User: How does a small helical binder grip a surface where greasy strand residues lie among many acidic side chains? The target is the chemotaxis protein CheW from Alteromonadaceae.

Target sequence: MTVSAEQEIISAEEHDDDQMEKAEWLSFKLAGLDYAVDILRVQEIRVWQASTRIPYSPAYVNGLINLRGAIVPIVDLRMRLGLDYREYDEETVTLIMDVEFPEGAKTIGIVVDAISEVIQTNADNSQLSADFDLTIDQAFVSGIADVGEKMIILLNVDTLLRLDI

Starting binder: QRSRRERIRRLLESIPELIQELLERGSERSREQAEPLFRIFLRLLRRYPDFSDLKREVMEIIARHREEYRERRRRQ

Here is the predicted structure of the unmutated complex.
């Protein structure tokens, strides 16, 4: 797979001539389902590690980490979305996100079950602002993509990570 | 605040480090998790070709992993 993956990627690049209407997303697993965030909002991917708990913070805020001198809050995405919880394990990763606030961009980490892939969306395979019957708050959803045999929920990082502080 | 280019390079640099960490753990699950990260990394390099110097680092990490895997299977 690994040797073939490099050759497959090189030989499959004949369709990358125009990027103006395509969006790329980093997908991941969360409670058995597929979600994704705009890949241009992802600053870094890290192995999960314990954070420093903040007293009186919302339950979905695990705590803080020191990332290259900056204090970054870490959000448990399962809890933020109201999904079933489970203990973190060796597949658990943290995505360091660039989030837009009225006062400027901020850095916030989210914990997810496992990284999956990069997907590309366009008008043919995705619906933005769709009226879907989803289990999570639709305020956190940018749209839904159909990528082959599965549906992926596209998340709005700015509404999702508005931590109200 | 960091520029867009600096943030993109930081993201690309984080992936080889994560792959190496997963491969050093040696478990089957950790190795399986490294595969999608490798594909993600190469996809990002296509979009951001200025950072192609990072490709050699990842390929060296992957090559070491395959050599170790083949040696473990040579137990026959």
């Amino acid at each position: 797979m690994t040797v073939s993956a490099e050759q497959e990627i090189i030989s499959a690049e004949e369709h990358d001539d125009d990027q103006m209407e395509k969006a790329e997303w980093l997908s991941f697993k969360l409670a058995g389902l597929d979600y994704a965030v705009d890949i241009l909002r992802v600053q870094e991917i890290r192995v999960w590690q314990a954070s420093t708990r903040i007293p009186y913070s919302p339950a979905y805020v695990n705590g803080l980490i020191n990332l290259r001198g900056a204090i970054v809050p870490i959000v448990d995405l399962r809890m933020r979305l109201g999904l079933d919880y489970r203990e973190y394990d060796e597949e658990t990763v943290t995505l360091i996100m660039d989030v837009e606030f009225p006062e400027g961009a901020k850095t916030i980490g989210i914990v997810v079950d496992a990284i999956s892939e990069v997907i590309q969306t366009n008008a043919d395979n995705s619906q933005l602002s769709a009226d879907f019957d989803l289990t999570i708050d639709q305020a956190f959803v940018s749209g839904i993509a159909d990528v082959g045999e599965k549906m992926i929920i596209l998340l709005n990082v700015d509404t999702l990570l508005r931590l109200d502080i | 605040q960091r520029s867009r280019r600096e943030r993109i390079r930081r993201l690309l640099e984080s992936i080889p480090e994560l792959i190496q960490e997963l491969l050093e753990r040696g478990s089957e699950r950790s190795r399986e998790q490294a595969e999608p990260l490798f594909r993600i990394f190469l996809r990002l390099l296509r979009r951001y070709p200025d950072f192609s110097d990072l490709k050699r680092e990842v390929m060296e990490i992957i090559a070491r992993h395959r050599e170790e895997y083949r040696e473990r299977r040579r137990r026959q």

Expert: It has to cover the nonpolar patches without burying unpaired charges. Here the binder's first helix lies along target Q43 to V47, while its second reaches target L26, I115, V118 and the acidic loop D89 to E91. All structures and effects on binding discussed here are computed, not measured.

User: Each round mutates the best binder so far, the parent sequence. Binder L22, in the first helix, only grazes target E90. What is the net effect of L22F?

Expert: A predicted gain in binding, so L22F is carried forward. The pose shifts, F22 rests against target V47 and V93, and binder S30 meets target E90. The larger ring probably reaches a nonpolar patch that leucine misses.

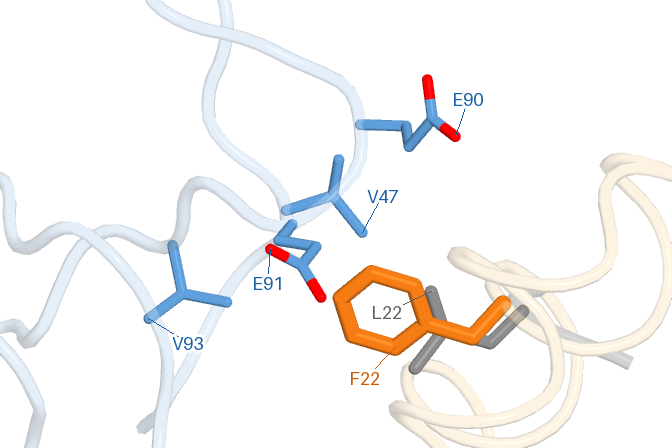
L22F beside target V47, E90, E91 and V93, with the old side chain gray, the new one orange and target residues blue. Only one of the repeated predictions is pictured each time, with dashes for its possible hydrogen bonds; the discussion ignores those that don't recur across predictions.

User: Binder S30, in the second helix, now sits against target E90. Which binds more tightly, S30Y or the parent sequence?

Expert: The parent is predicted to, so serine stays. Y30 keeps that contact and adds a hydrogen bond to E90, but binder L18 loses target R46. The bulky ring may fit poorly beside this loop.

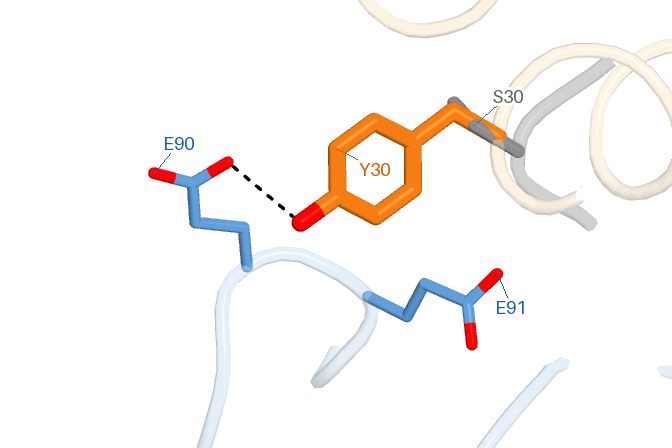
S30Y near target E90 and E91, with the old binder laid onto the new pose.

User: Binder P16, in the first helix, has no steady target contact. Does P16I push affinity up or down?

Expert: Up, by prediction, and P16I joins the parent sequence. I16 has no steady contact either, but the pose shifts. Binder I15 meets target I45, S30 trades packing against target E90 for a hydrogen bond, and binder I8 leaves target L40. Proline disrupts helical hydrogen bonding, so replacing it plausibly lets the helix seat better.

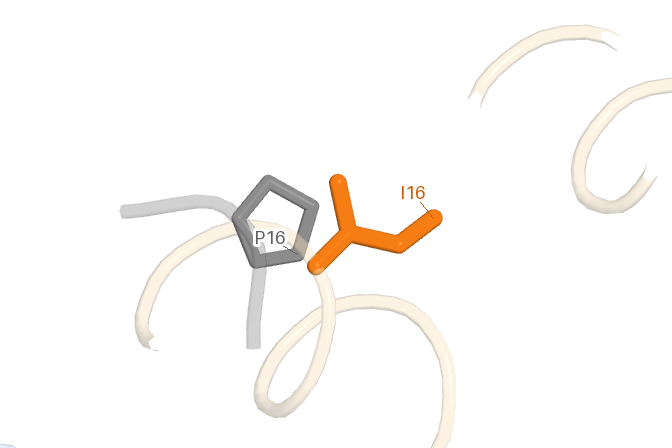
P16I, with no target residue close enough to draw.

User: Binder E32, in the second helix, also lacks a steady contact. What does E32R do to binding?

Expert: No net effect is predicted, so E32 stays. Arginine finds no partner either, and is probably too far away to profit from the target's acidity.

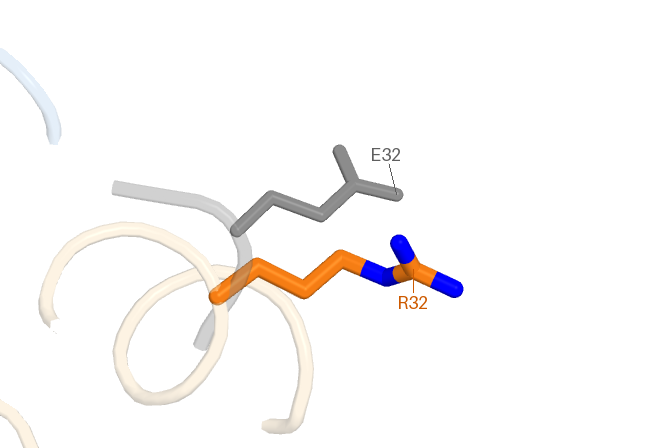
E32R, with no target residue near enough to show.

User: Binder R7, in the first helix, forms a salt bridge with target D98. How does R7K compare with the parent?

Expert: They look equivalent in the predictions, and R7 remains. K7 only brushes target Q43 and D98. Binder R29 gains a salt bridge with target E90 as S30 loses its hydrogen bond there. The D98 bridge seems dispensable.

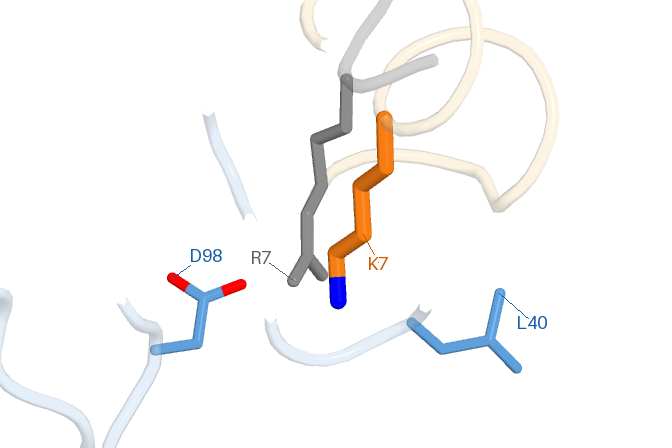
R7K beside target L40 and D98.

User: Binder R66, in the third helix, lies against target E6 and forms a salt bridge with it. Does R66H raise or lower affinity?

Expert: Neither, as modelled, so it is not adopted. H66 just skims target V3, and binder R47 loses its bridge to target E24. Such peripheral ion pairs may add little because water competes for them.

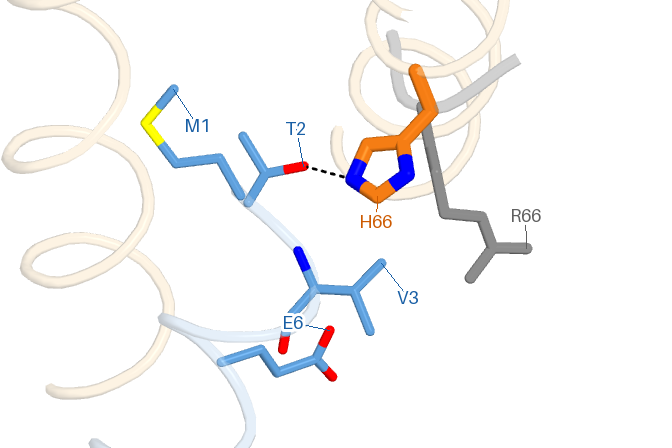
R66H near target M1, T2, V3 and E6.

User: Binder R46, in the second helix, leans on target A12 and D16. What is the net effect of R46S?

Expert: None is predicted, and the parent stands. Serine makes no steady contact, and binder R43 loses target Q120, suggesting that these outlying contacts carry little weight.

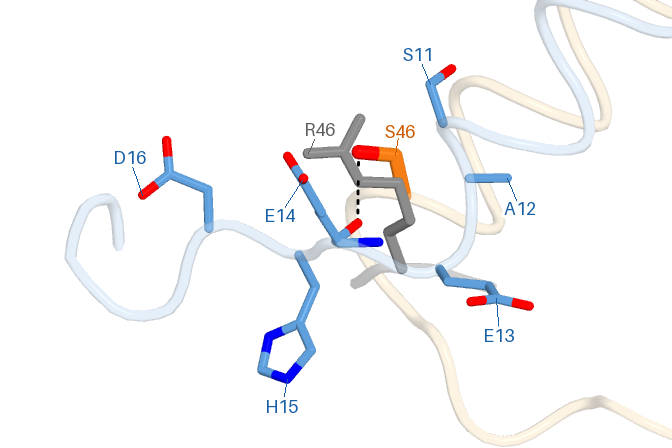
R46S alongside target residues S11 to D16.

User: On the same helix, binder L42 touches target I9. Which binds more tightly, L42F or the parent?

Expert: Neither has a predicted edge, so L42 is retained. F42 spreads across target E8, I9 and A12, but covering more of this stretch near the target's N-terminus apparently earns nothing.

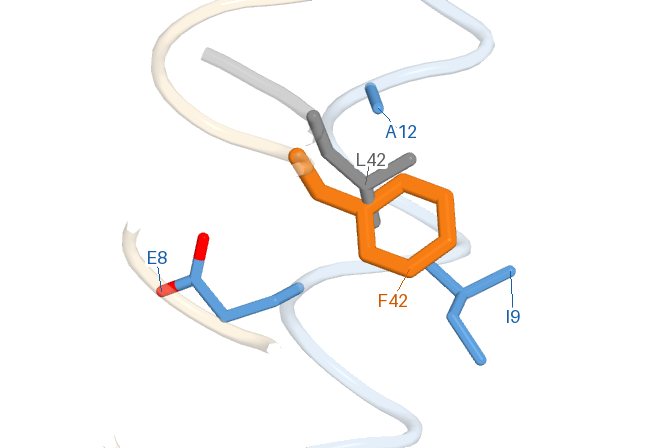
L42F with target E8, I9 and A12.

User: Binder Y48, in the loop after the second helix, makes glancing contact with target L40. Does Y48I move affinity up or down?

Expert: Down, according to the prediction, so tyrosine stays. I48 has no steady target contact, and binder S30 loses its hydrogen bond to target E90. These small changes hardly explain the loss; tyrosine may help support the binder's own fold.

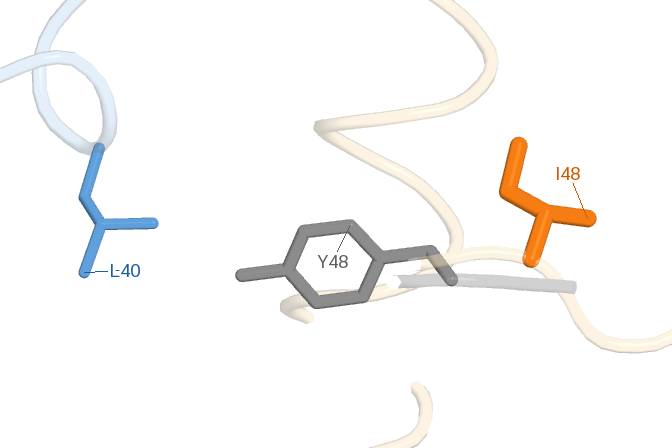
Y48I near target L40.

User: Binder R29, in the second helix, forms salt bridges with target D89 and E91, rests on E91, and sits near the like charge of target R86. What is the net result of R29Q?

Expert: No predicted change, and R29 is kept. Q29 merely grazes E91. Losing the bridges may be offset by relief from R86, or the bridges may simply be worth little.

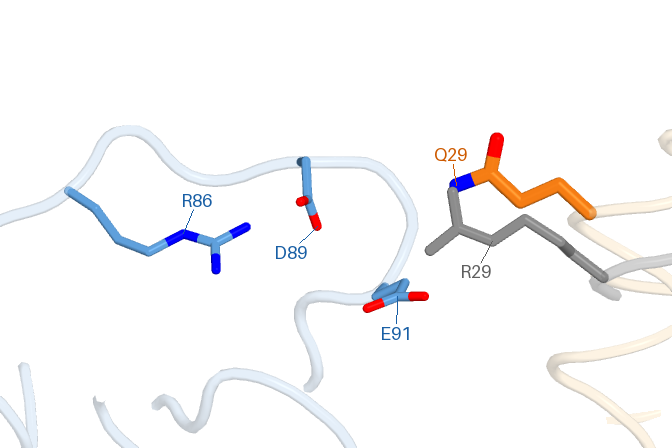
R29Q among target R86, D89 and E91.

User: Binder L18, in the first helix, lies against target I45 and V47. Which holds the target more tightly, L18A or the parent?

Expert: L18A is predicted to, and it becomes the parent sequence. Alanine scarcely reaches those two residues, but binder P36 gains target I115, L37 gains target I45, and R29 settles against target E90, away from R86. S30 loses its hydrogen bond to E90. The smaller side chain probably lets the second helix close onto the nonpolar surface.

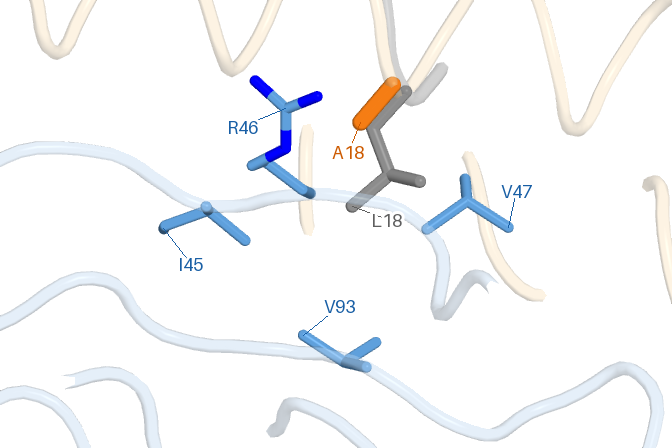
L18A facing target I45, R46, V47 and V93.

User: Binder S27, in the loop between the first two helices, lightly touches target E90. Does S27A send affinity up or down?

Expert: Neither direction, the prediction suggests, so S27 stays. A27 sits against E90, while binder R29 is again near target R86. Either small side chain seems to fit.

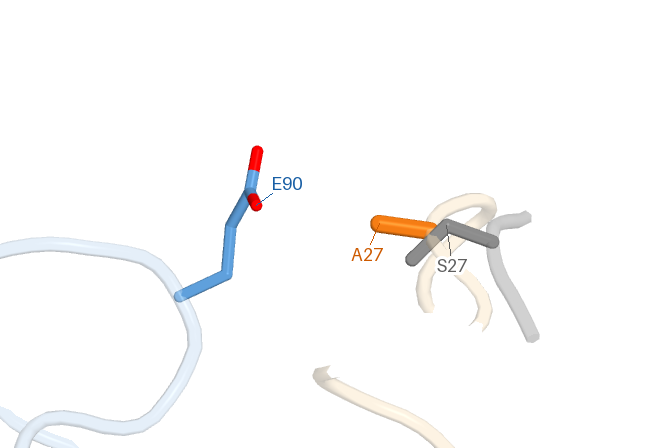
S27A next to target E90.

User: Binder R29 now forms bridges with target D89, E90 and E91, and lies against E90. What is the net effect of R29K?

Expert: None is expected, and arginine remains. K29 contacts E90 and E91 without salt bridges. Together with the glutamine result, this suggests the bridges are not essential.

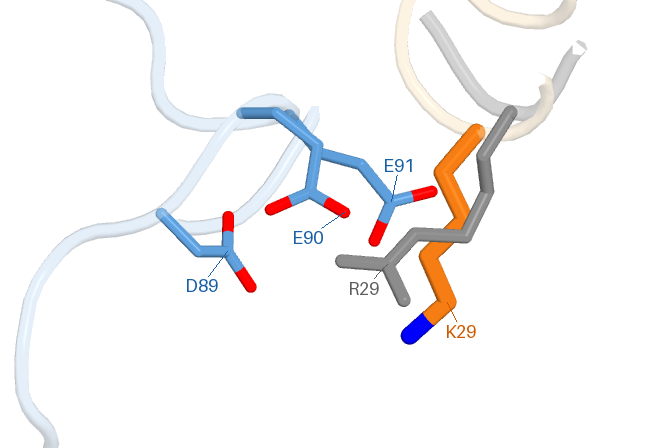
R29K with target D89, E90 and E91.

User: Binder L44, in the second helix, contacts target I39. How does L44R compare with the parent?

Expert: Their predicted binding is about equal, so leucine stays. R44 keeps I39, probably through its aliphatic stem, and forms a bridge with target E24. Binder F22 gains target E91, but L37 loses target I45 and R29 nears target R86, so the changes may cancel.

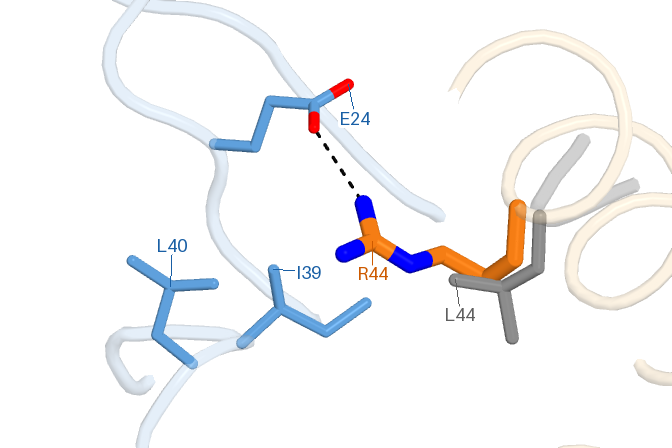
L44R beside target E24, I39 and L40.

User: In the current parent, binder R7 hydrogen-bonds to the backbone of target L40. Does R7D raise affinity or lower it?

Expert: Neither, in the prediction, and R7 is retained. D7 has no steady contact, and binder R29 approaches target R86. With lysine and aspartate both tolerated, position 7 appears to contribute little.

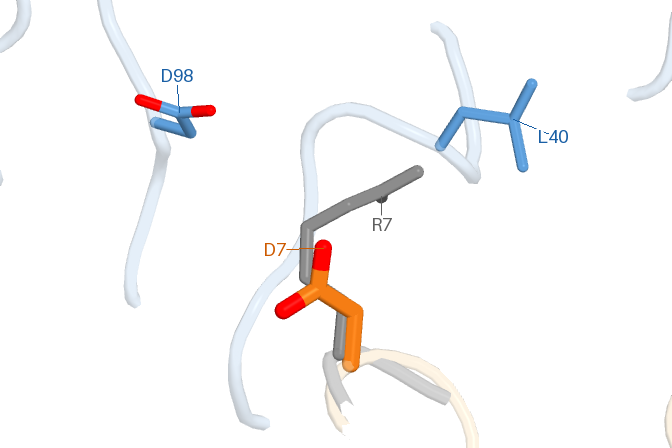
R7D near target L40 and D98.

User: Binder E32 still has no steady contact. What is the net effect of E32R now that the parent carries L18A?

Expert: Again none is predicted, so it is left out. R32 still finds no partner, and although binder L37 loses target I45, charge here seems unimportant.

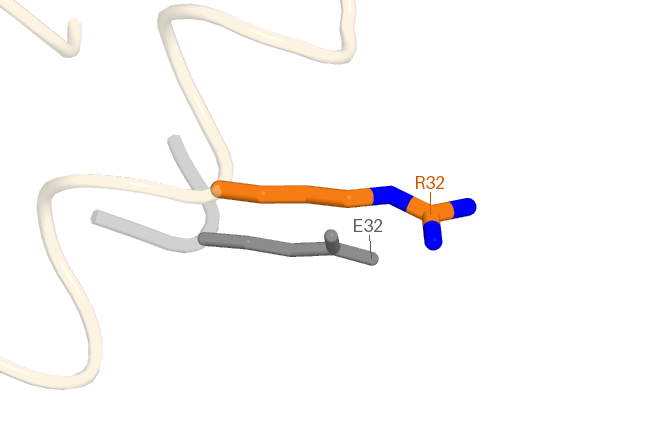
E32R, with no target residue within drawing range.

User: Binder E17, in the first helix, makes no steady target contact. Which binds more tightly, E17R or the parent?

Expert: They are predicted to be alike, so E17 stays. R17 forms a salt bridge with target E44, while binder R29 moves near target R86. The new pair may only repay the cost of shedding water.

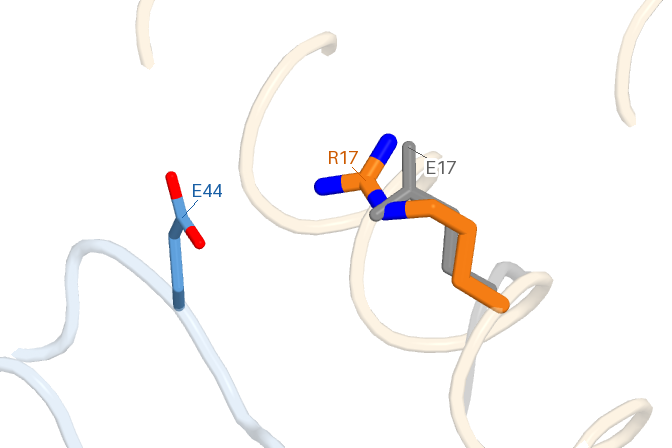
E17R beside target E44.

User: Which design is best overall?

Expert: The one carrying L22F, P16I and L18A. It is predicted to bind far better than the starting binder, with a confidently modelled interface.

Final binder: QRSRRERIRRLLESIIEAIQEFLERGSERSREQAEPLFRIFLRLLRRYPDFSDLKREVMEIIARHREEYRERRRRQ

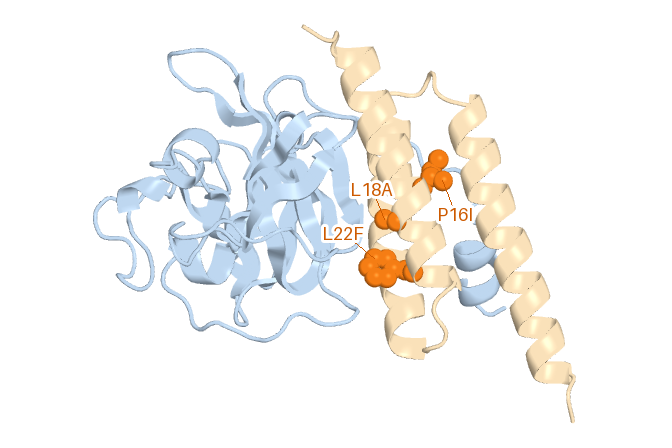
The final complex, with the target pale blue, the binder pale orange and side chains that differ from the start as orange spheres.

User: So what does this target want from a binder?

Expert: The predictions favor close nonpolar packing on its strands. In the binder's first helix, that means an aromatic ring at 22 for target V47 and V93, a small residue at 18, and isoleucine over proline at 16. Binder L11 and I15 cover target I45, while L11 and S14 hydrogen-bond to the backbone of target Q43 and I45, respectively. In the second helix, P36 and L37 cover target I115, I40 meets target L26, E117 and V118, and R43 pairs with target E24. Those supporting positions, from L11 onward, are not mutated here, so their importance is inferred from contacts alone. Binder position 44 reaches target I39 with either leucine or arginine.

The predictions disfavor tyrosine in place of the small serine at binder position 30, and isoleucine in place of Y48. Although the target is acidic, adding or removing peripheral salt bridges leaves predicted binding about the same, so the fit of the helices looks more valuable than extra charge.